# Reading a nanobody interface on gas vesicle protein GvpG

The target is gas vesicle protein GvpG from Flavobacterium: MVKTQLQEVFGKLSPYVKNRVMPVIDILLERAEDLDSMNRKDNVDYYEDELESIMKEVRKIKYIEDQWQIMNAKLKNN

The starting binder is a 122-residue nanobody (VHH): AVQLQASGGGFVQPGGSLRLSCAASGFTSPPKAMGWFRQAPGKEREFVSYIILLIDITYYEDSVKGRFTISRDNSKNTVYLQMNSLRAEDTATYYCAASERYSGRSEAYKYWGQGTQVTVSS

Predicted starting complex, target first:
Amino acid sequence: MVKTQLQEVFGKLSPYVKNRVMPVIDILLERAEDLDSMNRKDNVDYYEDELESIMKEVRKIKYIEDQWQIMNAKLKNN
Amino acid sequence: AVQLQASGGGFVQPGGSLRLSCAASGFTSPPKAMGWFRQAPGKEREFVSYIILLIDITYYEDSVKGRFTISRDNSKNTVYLQMNSLRAEDTATYYCAASERYSGRSEAYKYWGQGTQVTVSS
């Protein structure tokens, strides 16, 4: 299920990043639930387009987390 | 240059198991999906399974559901196909492929490996 896999990914976010993106996370999980509830084979074009759109936002969140980890590592080494 | 190298094929009796591997290299941006397709002599290439990278969502052709499992090794850009309960009908050349789209349709796959032979016979 898309929702379950996204919950696993978001559960690995640092607390700092997670708190700042929580409203976006909530929206993405609702959209994922809608995808999980449809018949994919009857709605392939919509399903793939929506999944692409969701994953675009997931990648933005991952980028924010990656930048936070870089910054956090620099502070510890200084 | 992008390269996909499929391996792990072989000769096996009906009911047997094989594990295919697909090592990916040369990507400047990670692919969005990787998958397995197969082609028997004189037949068209058909979809077997694919995985959405990053979140590991998996999809299967109906005839292989419950028998085949796609997975990946996050650290090595390697995708696997565990094939259990093999049947004579599974005999084919198995190709791994990668896509810049979240799709299982063969037309969306830009990068293809050379394939590995799987033969299921008594």
């Amino acid at each position: 299920m898309v929702k379950t896999q996204l919950q696993e990914v978001f559960g690995k976010l640092s607390p700092y990043v997670k708190n700042r993106v929580m409203p976006v996370i909530d929206i993405l999980l609702e959209r994922a639930e809608d995808l999980d509830s449809m018949n994919r084979k009857d709605n392939v074009d919509y399903y793939e387009d929506e999944l692409e759109s969701i994953m675009k936002e997931v990648r933005k969140i991952k980028y924010i987390e990656d930048q936070w980890q870089i910054m956090n590592a620099k502070l510890k080494n200084n | 240059a992008v390269q996909l190298q499929a391996s792990g094929g072989g000769f096996v009796q009906p009911g047997g198991s094989l594990r295919l591997s697909c090592a990916a290299s040369g990507f400047t941006s990670p692919p969005k999906a990787m998958g397995w397709f197969r082609q028997a002599p004189g037949k068209e290439r058909e979809f077997v399974s694919y995985i959405i990278l990053l979140i590991d969502i998996t999809y299967y052709e109906d005839s292989v559901k419950g028998r085949f499992t796609i997975s990946r090794d996050n650290s090595k850009n390697t995708v696997y196909l565990q094939m259990n309960s093999l049947r004579a009908e599974d005999t084919a050349t198995y190709y791994c492929a990668a896509s810049e789209r979240y799709s299982g349709r063969s037309e969306a796959y830009k990068y293809w490996g050379q394939g590995t032979q799987v033969t299921v016979s008594s």

The site on GvpG is mostly helical. It offers hydrophobic side chains, including Val2, Leu6, Val9, Leu51 and Met55, alongside charged ones such as Arg40, Glu48, Glu52 and Arg59. The nanobody meets it with its three binding loops, CDR1, CDR2 and CDR3, and a little framework. Residues are numbered sequentially along each chain, without an antibody numbering scheme.

All structures and binding effects here come from computation rather than measurement. Each round edits the working design, meaning the best design so far, and is compared with it.

## The hydrophobic patch and its borders

Round 1: What happens on changing the binder's isoleucine 52 to phenylalanine and tyrosine 102 to asparagine?

Prediction: The pair ranks far lower and is dropped. In the starting binder, Ile52 in CDR2 rests against target Leu51, while Tyr102 in CDR3 covers target Leu51, Glu52 and Met55 and hydrogen-bonds to Arg59. The variant cannot be placed reliably. Crowding at 52 or lost aromatic surface at 102 could be responsible.

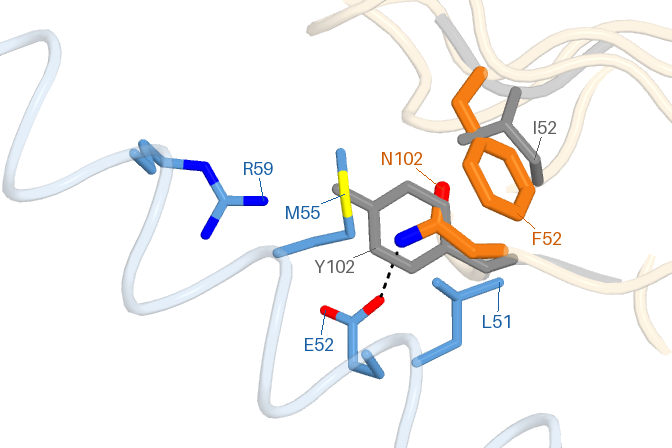
Binder isoleucine 52 to phenylalanine and tyrosine 102 to asparagine, with old side chains gray, new ones orange, and target Leu51, Glu52, Met55 and Arg59 blue. Each close-up shows one of several predicted models, with close polar atoms joined by dashes; the text follows the consensus of the predictions, so the two can differ.

Round 2: How does the binder fare with tyrosine 59 to glutamate, in CDR2?

Prediction: The edit is predicted to be deleterious, so Tyr59 stays. Its ring lies against target Arg40, and it hydrogen-bonds to target Tyr47. Glutamate might seem a natural partner for arginine, but no dependable complex emerges, suggesting that the ring offers something a negative charge cannot replace.

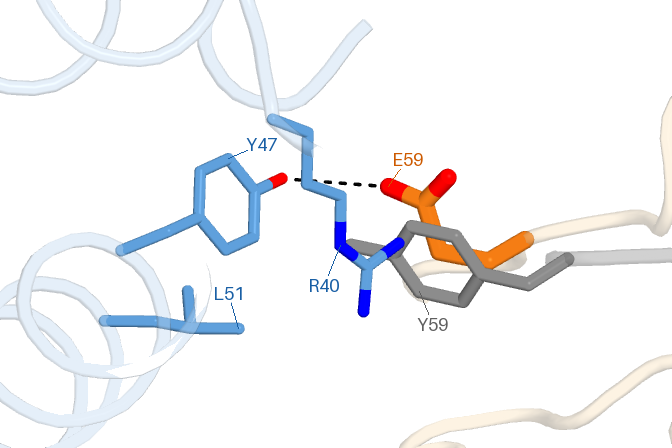
Binder tyrosine 59 to glutamate, beside target Arg40, Tyr47 and Leu51.

Round 3: What about binder tyrosine 102 to tryptophan?

Prediction: It is predicted to be neutral, and the working design keeps tyrosine. Tryptophan still touches target Met55, but shifts from Leu51 and Glu52 toward Lys56, and leans on Arg59 without the earlier hydrogen bond. Elsewhere, salt bridges to target Glu48 and Glu52 disappear, while hydrogen bonds to Arg40 and Glu48 form. These changes may roughly cancel.

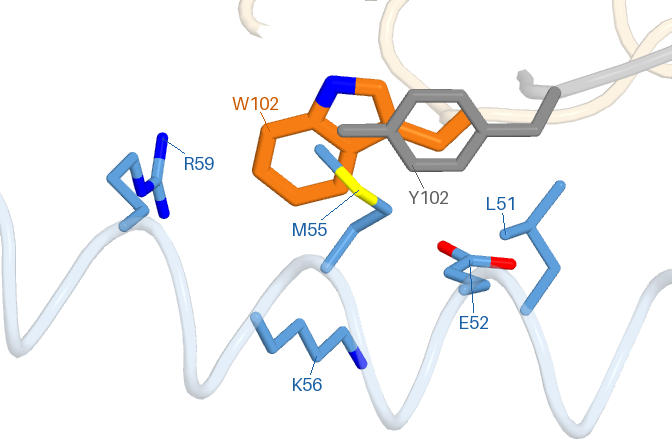
Binder tyrosine 102 to tryptophan, with target Leu51, Glu52, Met55, Lys56 and Arg59.

Round 4: What follows from binder serine 29 to glycine together with isoleucine 52 to tyrosine?

Prediction: This variant ranks lower, and neither edit is kept. Ser29, in CDR1, has no consistent partner on the target, whereas Ile52 touches target Leu51. That makes the bulky tyrosine the likelier cause, although the variant's placement is uncertain and glycine could also loosen its loop.

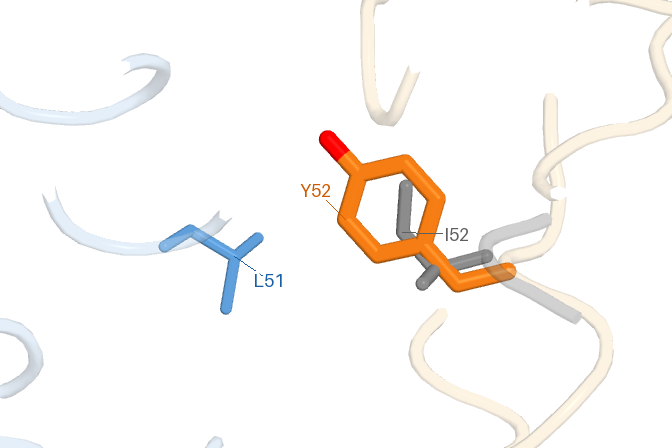
Binder isoleucine 52 to tyrosine, next to target Leu51.

Round 5: How do tyrosine 102 to asparagine and glycine 104 to isoleucine fare together in the binder's CDR3?

Prediction: The combination is predicted to be damaging and is set aside. Asparagine removes the ring that covers target Leu51 and Met55, and isoleucine adds bulk where Gly104 only grazes target Glu48. Either could disturb the loop's fit, but there is no trustworthy model of the new contacts.

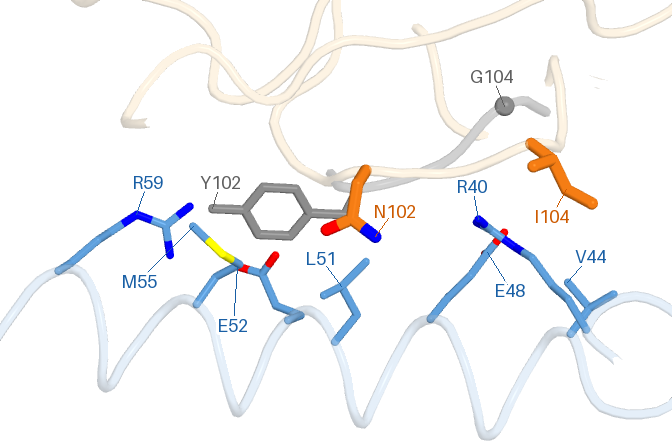
Binder tyrosine 102 to asparagine and glycine 104 to isoleucine, with target residues including Glu48, Leu51, Met55 and Arg59.

## The CDR1 and CDR2 contacts

Round 6: What comes of binder lysine 32 to tyrosine plus isoleucine 57 to histidine?

Prediction: The pair ranks higher and becomes the working design. In CDR1, position 32 trades a salt bridge with target Glu52 for contact with target Arg59, a good chemical partner for an aromatic ring. In CDR2, His57 keeps isoleucine's contacts with target Val2 and Gln5 and adds a hydrogen bond to Gln5. Binder Tyr50 also gains a hydrogen bond to target Arg40, while binder Tyr59 loses its bond to target Tyr47. Neither edit can be credited alone.

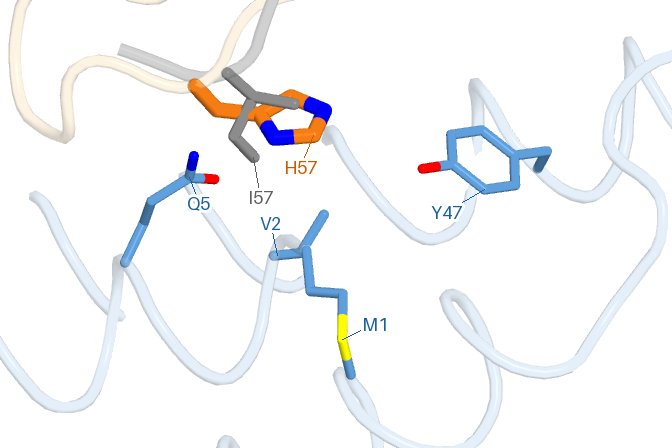
Binder isoleucine 57 to histidine, among target Met1, Val2, Gln5 and Tyr47.

Round 7: Where does binder tyrosine 32 to isoleucine rank?

Prediction: It ranks far lower, so Tyr32 remains. Tyrosine lies against target Arg59, while the isoleucine variant finds no convincing binding position. A short, branched hydrocarbon may suit this charged edge poorly, offering neither tyrosine's flat ring nor the original lysine's charge.

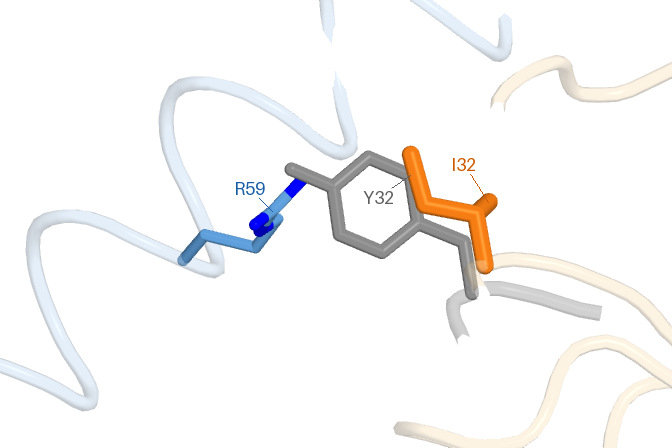
Binder tyrosine 32 to isoleucine, near target Arg59.

Round 8: What does binder isoleucine 52 to tyrosine do on its own?

Prediction: The edit is predicted to be strongly deleterious and is discarded. Ile52 sits against target Leu51, and with tyrosine there the complex is again uncertain. The space may be too tight for a ring. This also supports the suspicion that tyrosine contributes to the outcome of round 4.

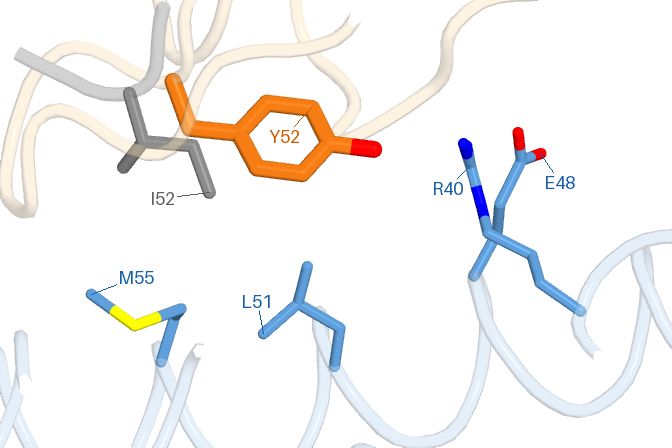
Binder isoleucine 52 to tyrosine, with target Arg40, Glu48, Leu51 and Met55.

## Around the target's N-terminus

Round 9: How does the binder respond to histidine 57 to leucine?

Prediction: Leucine is predicted to be beneficial and enters the working design. It preserves contact with target Val2 and Gln5 but gives up histidine's hydrogen bond to Gln5. Binder Ile55 now touches that glutamine and bonds to it through the backbone. Binder Tyr59 regains its bond to target Tyr47, while binder Tyr50 loses its bond to target Arg40. The benefit may come from how the whole loop settles.

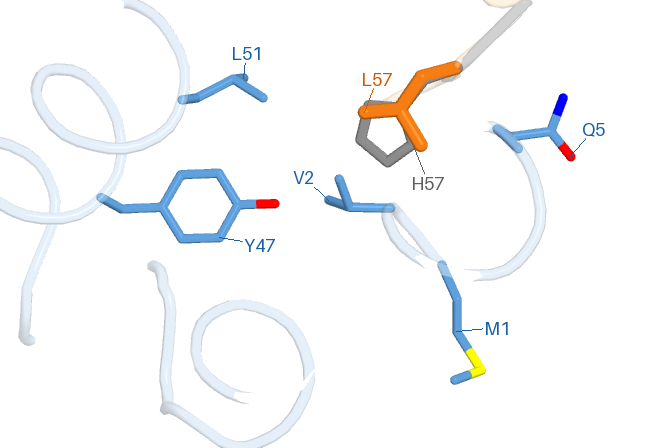
Binder histidine 57 to leucine, with target Met1, Val2, Gln5, Tyr47 and Leu51.

Round 10: What is the effect of binder leucine 57 to tyrosine with serine 103 to arginine?

Prediction: The pair ranks about the same, leaving the working design unchanged. Tyr57 loses leucine's contact with target Gln5, but touches Met1, Val2 and Leu51 and hydrogen-bonds to Arg40 and Tyr47. In CDR3, Arg103 replaces serine's hydrogen bond to target Glu48 with salt bridges to Glu48, Asp49 and Glu52. The richer set of contacts brings no net predicted gain.

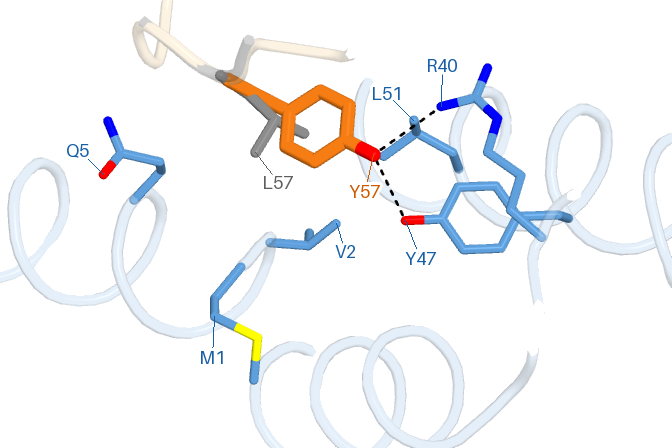
Binder leucine 57 to tyrosine, with target Met1, Val2, Gln5, Arg40, Tyr47 and Leu51.

Round 11: And binder leucine 57 to tyrosine alone?

Prediction: This edit is predicted to be advantageous and is carried forward. Tyr57 retains leucine's contacts with target Val2 and Gln5, reaches Met1, and hydrogen-bonds to Arg40 and Tyr47. Binder Tyr50 engages target Arg40 and the backbone of binder Gly104 bonds to target Glu48, though binder Tyr59 lets go of target Tyr47.

Tyrosine plausibly suits this spot because its ring covers nonpolar surface while its hydroxyl reaches polar partners. By comparison, Arg103 appears to cancel the gain in round 10, perhaps because salt bridges must repay the cost of stripping water from their charges.

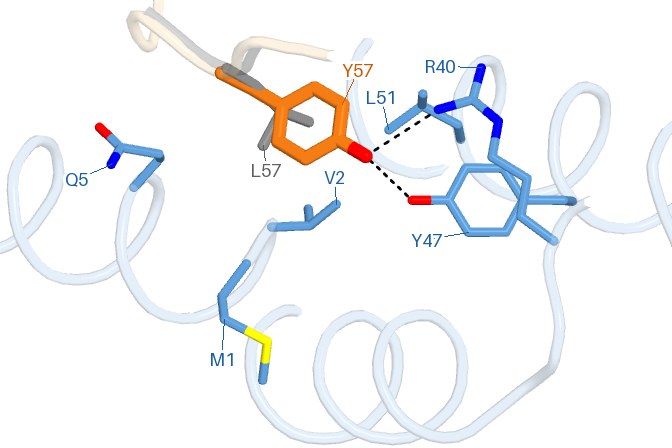
Binder leucine 57 to tyrosine as a single edit, among target Met1, Val2, Gln5, Arg40, Tyr47 and Leu51.

Round 12: What happens with isoleucine 55 to leucine, in the binder's CDR2?

Prediction: The variant ranks lower, and Ile55 stays. Isoleucine nestles against target Gln5, Leu6, Val9 and Met55. Leucine keeps Leu6, Met55 and a backbone hydrogen bond to Gln5, but no longer rests on Gln5 or Val9. The two side chains are the same size, so the branching pattern probably matters.

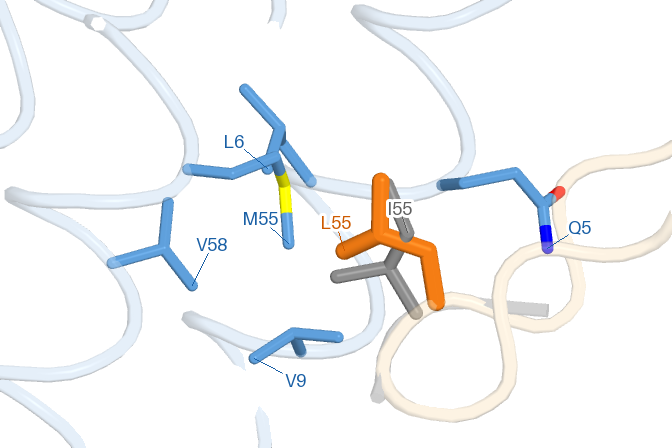
Binder isoleucine 55 to leucine, with target Gln5, Leu6, Val9, Met55 and Val58.

## CDR2 across the helical face

Round 13: How does the binder fare with tyrosine 50 to arginine and tyrosine 102 to histidine?

Prediction: Together they are predicted to be severely damaging, and both tyrosines are retained. Tyr50, in CDR2, touches and hydrogen-bonds to target Arg40, so arginine here could bring like charges together. Histidine at 102 would offer target Leu51 and Met55 a smaller, more polar ring. Without a reliable complex, both explanations remain tentative.

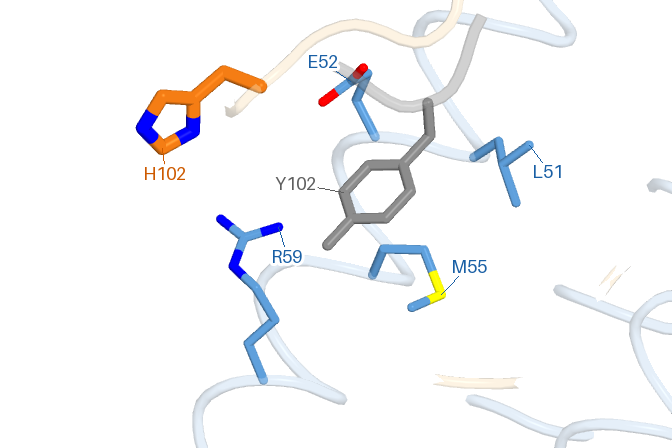
Binder tyrosine 102 to histidine, overlaid on the earlier design's pose, with target Leu51, Glu52, Met55 and Arg59.

Round 14: What about binder isoleucine 52 to proline?

Prediction: Proline ranks far lower and is not adopted. The variant has no well-defined position on the target, so the fate of isoleucine's contact with target Leu51 is unknown. Proline restricts the backbone and lacks an amide hydrogen, which could distort CDR2.

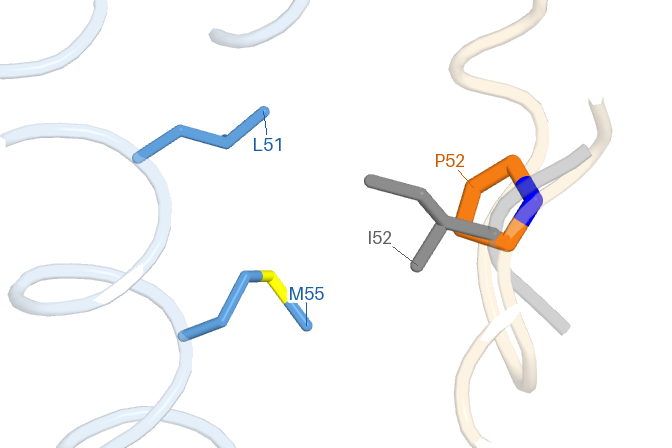
Binder isoleucine 52 to proline, overlaid on the earlier design's pose, with target Leu51 and Met55.

Round 15: What does aspartate 56 to glutamate do in the binder's CDR2?

Prediction: It is predicted to be tolerated, with no real gain, so Asp56 stays. Aspartate only brushes target Gln5. Glutamate makes a backbone hydrogen bond to it, while binder Gly104 loses its bond to target Glu48. Side-chain length seems to matter little between these two acids.

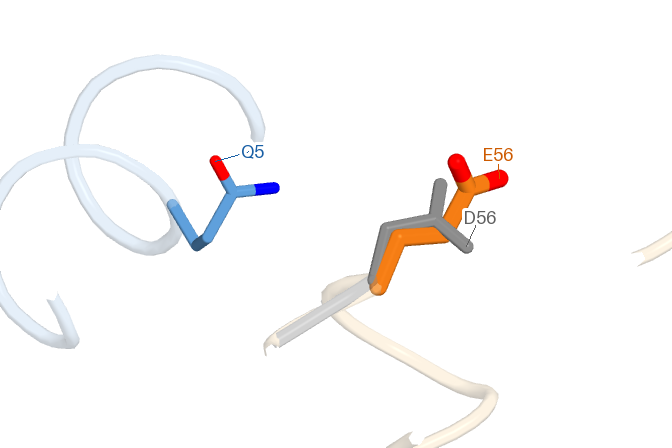
Binder aspartate 56 to glutamate, beside target Gln5.

Round 16: Where does binder isoleucine 55 to tryptophan plus tyrosine 57 to glutamate rank?

Prediction: The pair ranks far lower and is dropped. Tryptophan may overfill Ile55's place among target Leu6, Val9 and Met55, while glutamate removes the ring that lies against target Met1 and Val2. The modelled complex is too uncertain to confirm either idea.

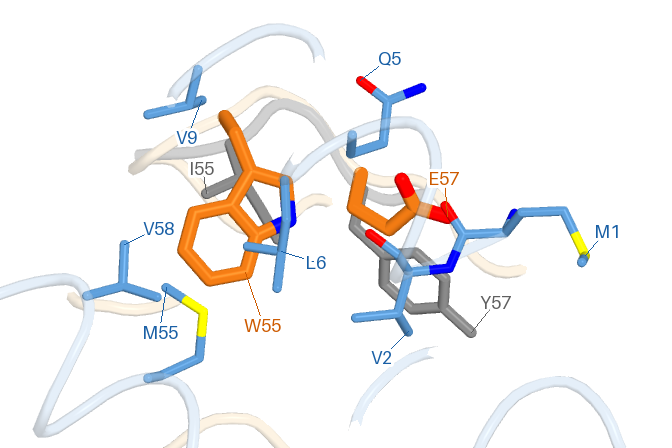
Binder isoleucine 55 to tryptophan and tyrosine 57 to glutamate, overlaid on the earlier design's pose, with target residues including Met1, Val2, Leu6, Val9 and Met55.

Round 17: What follows from leucine 54 to valine, in the binder's CDR2?

Prediction: The edit is predicted to be strongly deleterious, so Leu54 is kept. Both side chains touch target Met55, Arg59 and Lys62, so the local contacts do not explain the drop. Elsewhere, binder Ile55, Tyr57 and Tyr102 lose packing against target Gln5, Met1 and Leu51 respectively, though other contacts form. The shorter valine may shift how the nanobody sits.

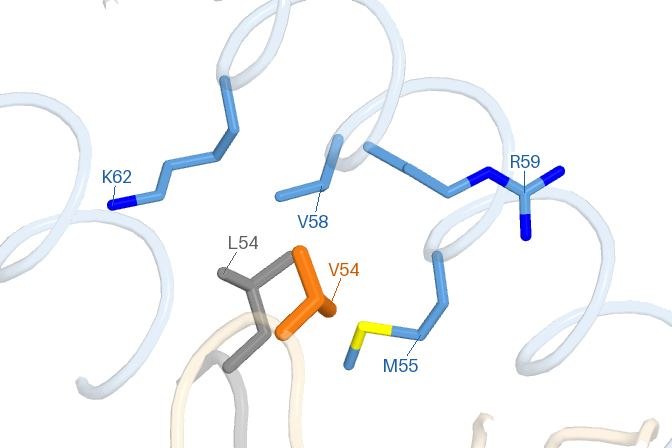
Binder leucine 54 to valine, with target Met55, Val58, Arg59 and Lys62.

## The whole interface

The best design overall comes from round 11 and ranks far higher than the start. Its net edits are lysine 32 to tyrosine and isoleucine 57 to tyrosine, and its interface is predicted with confidence.

Its sequence is: AVQLQASGGGFVQPGGSLRLSCAASGFTSPPYAMGWFRQAPGKEREFVSYIILLIDYTYYEDSVKGRFTISRDNSKNTVYLQMNSLRAEDTATYYCAASERYSGRSEAYKYWGQGTQVTVSS

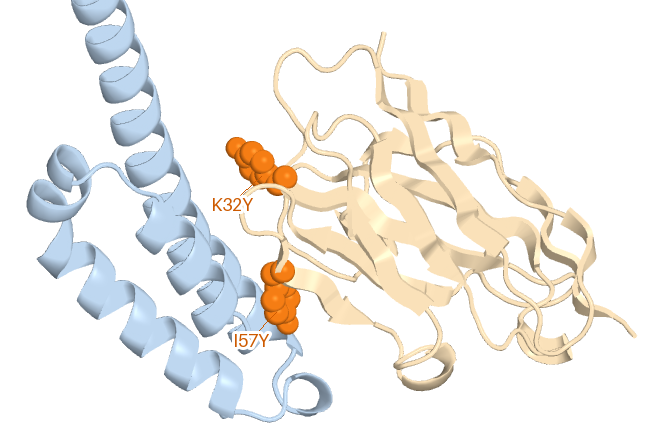
The final complex, with the target pale blue, the binder pale orange, and the side chains that differ from the start as orange spheres.

What does GvpG want from a binder? The predictions favor closely fitted aliphatic side chains in CDR2: Ile52 against target Leu51, Leu54 against target Met55, and Ile55 among target Leu6, Val9 and Met55.

Around these, they favor aromatic rings, often with a hydrogen-bonding group. Binder Tyr57 links the target's N-terminus to its Arg40 and Tyr47. Binder Tyr32 meets target Arg59, and binder Tyr59 and Tyr50 meet target Arg40, although Tyr50 is never edited alone. Binder Tyr102 covers target Leu51 and Met55, and tryptophan is tolerated in its place. Charge pairs complete the modelled interface, with binder Asp62 facing target Lys41 and binder Arg105 facing target Asp45 and Glu48, but no edit tests them.

In the binder, the predictions argue against tyrosine or proline at 52, isoleucine at 32, glutamate at 59 and, alongside Tyr57, arginine at 103. Even valine at 54 and leucine at 55 rank lower, suggesting that this surface calls for the shape of a side chain to match as well as its hydrophobicity.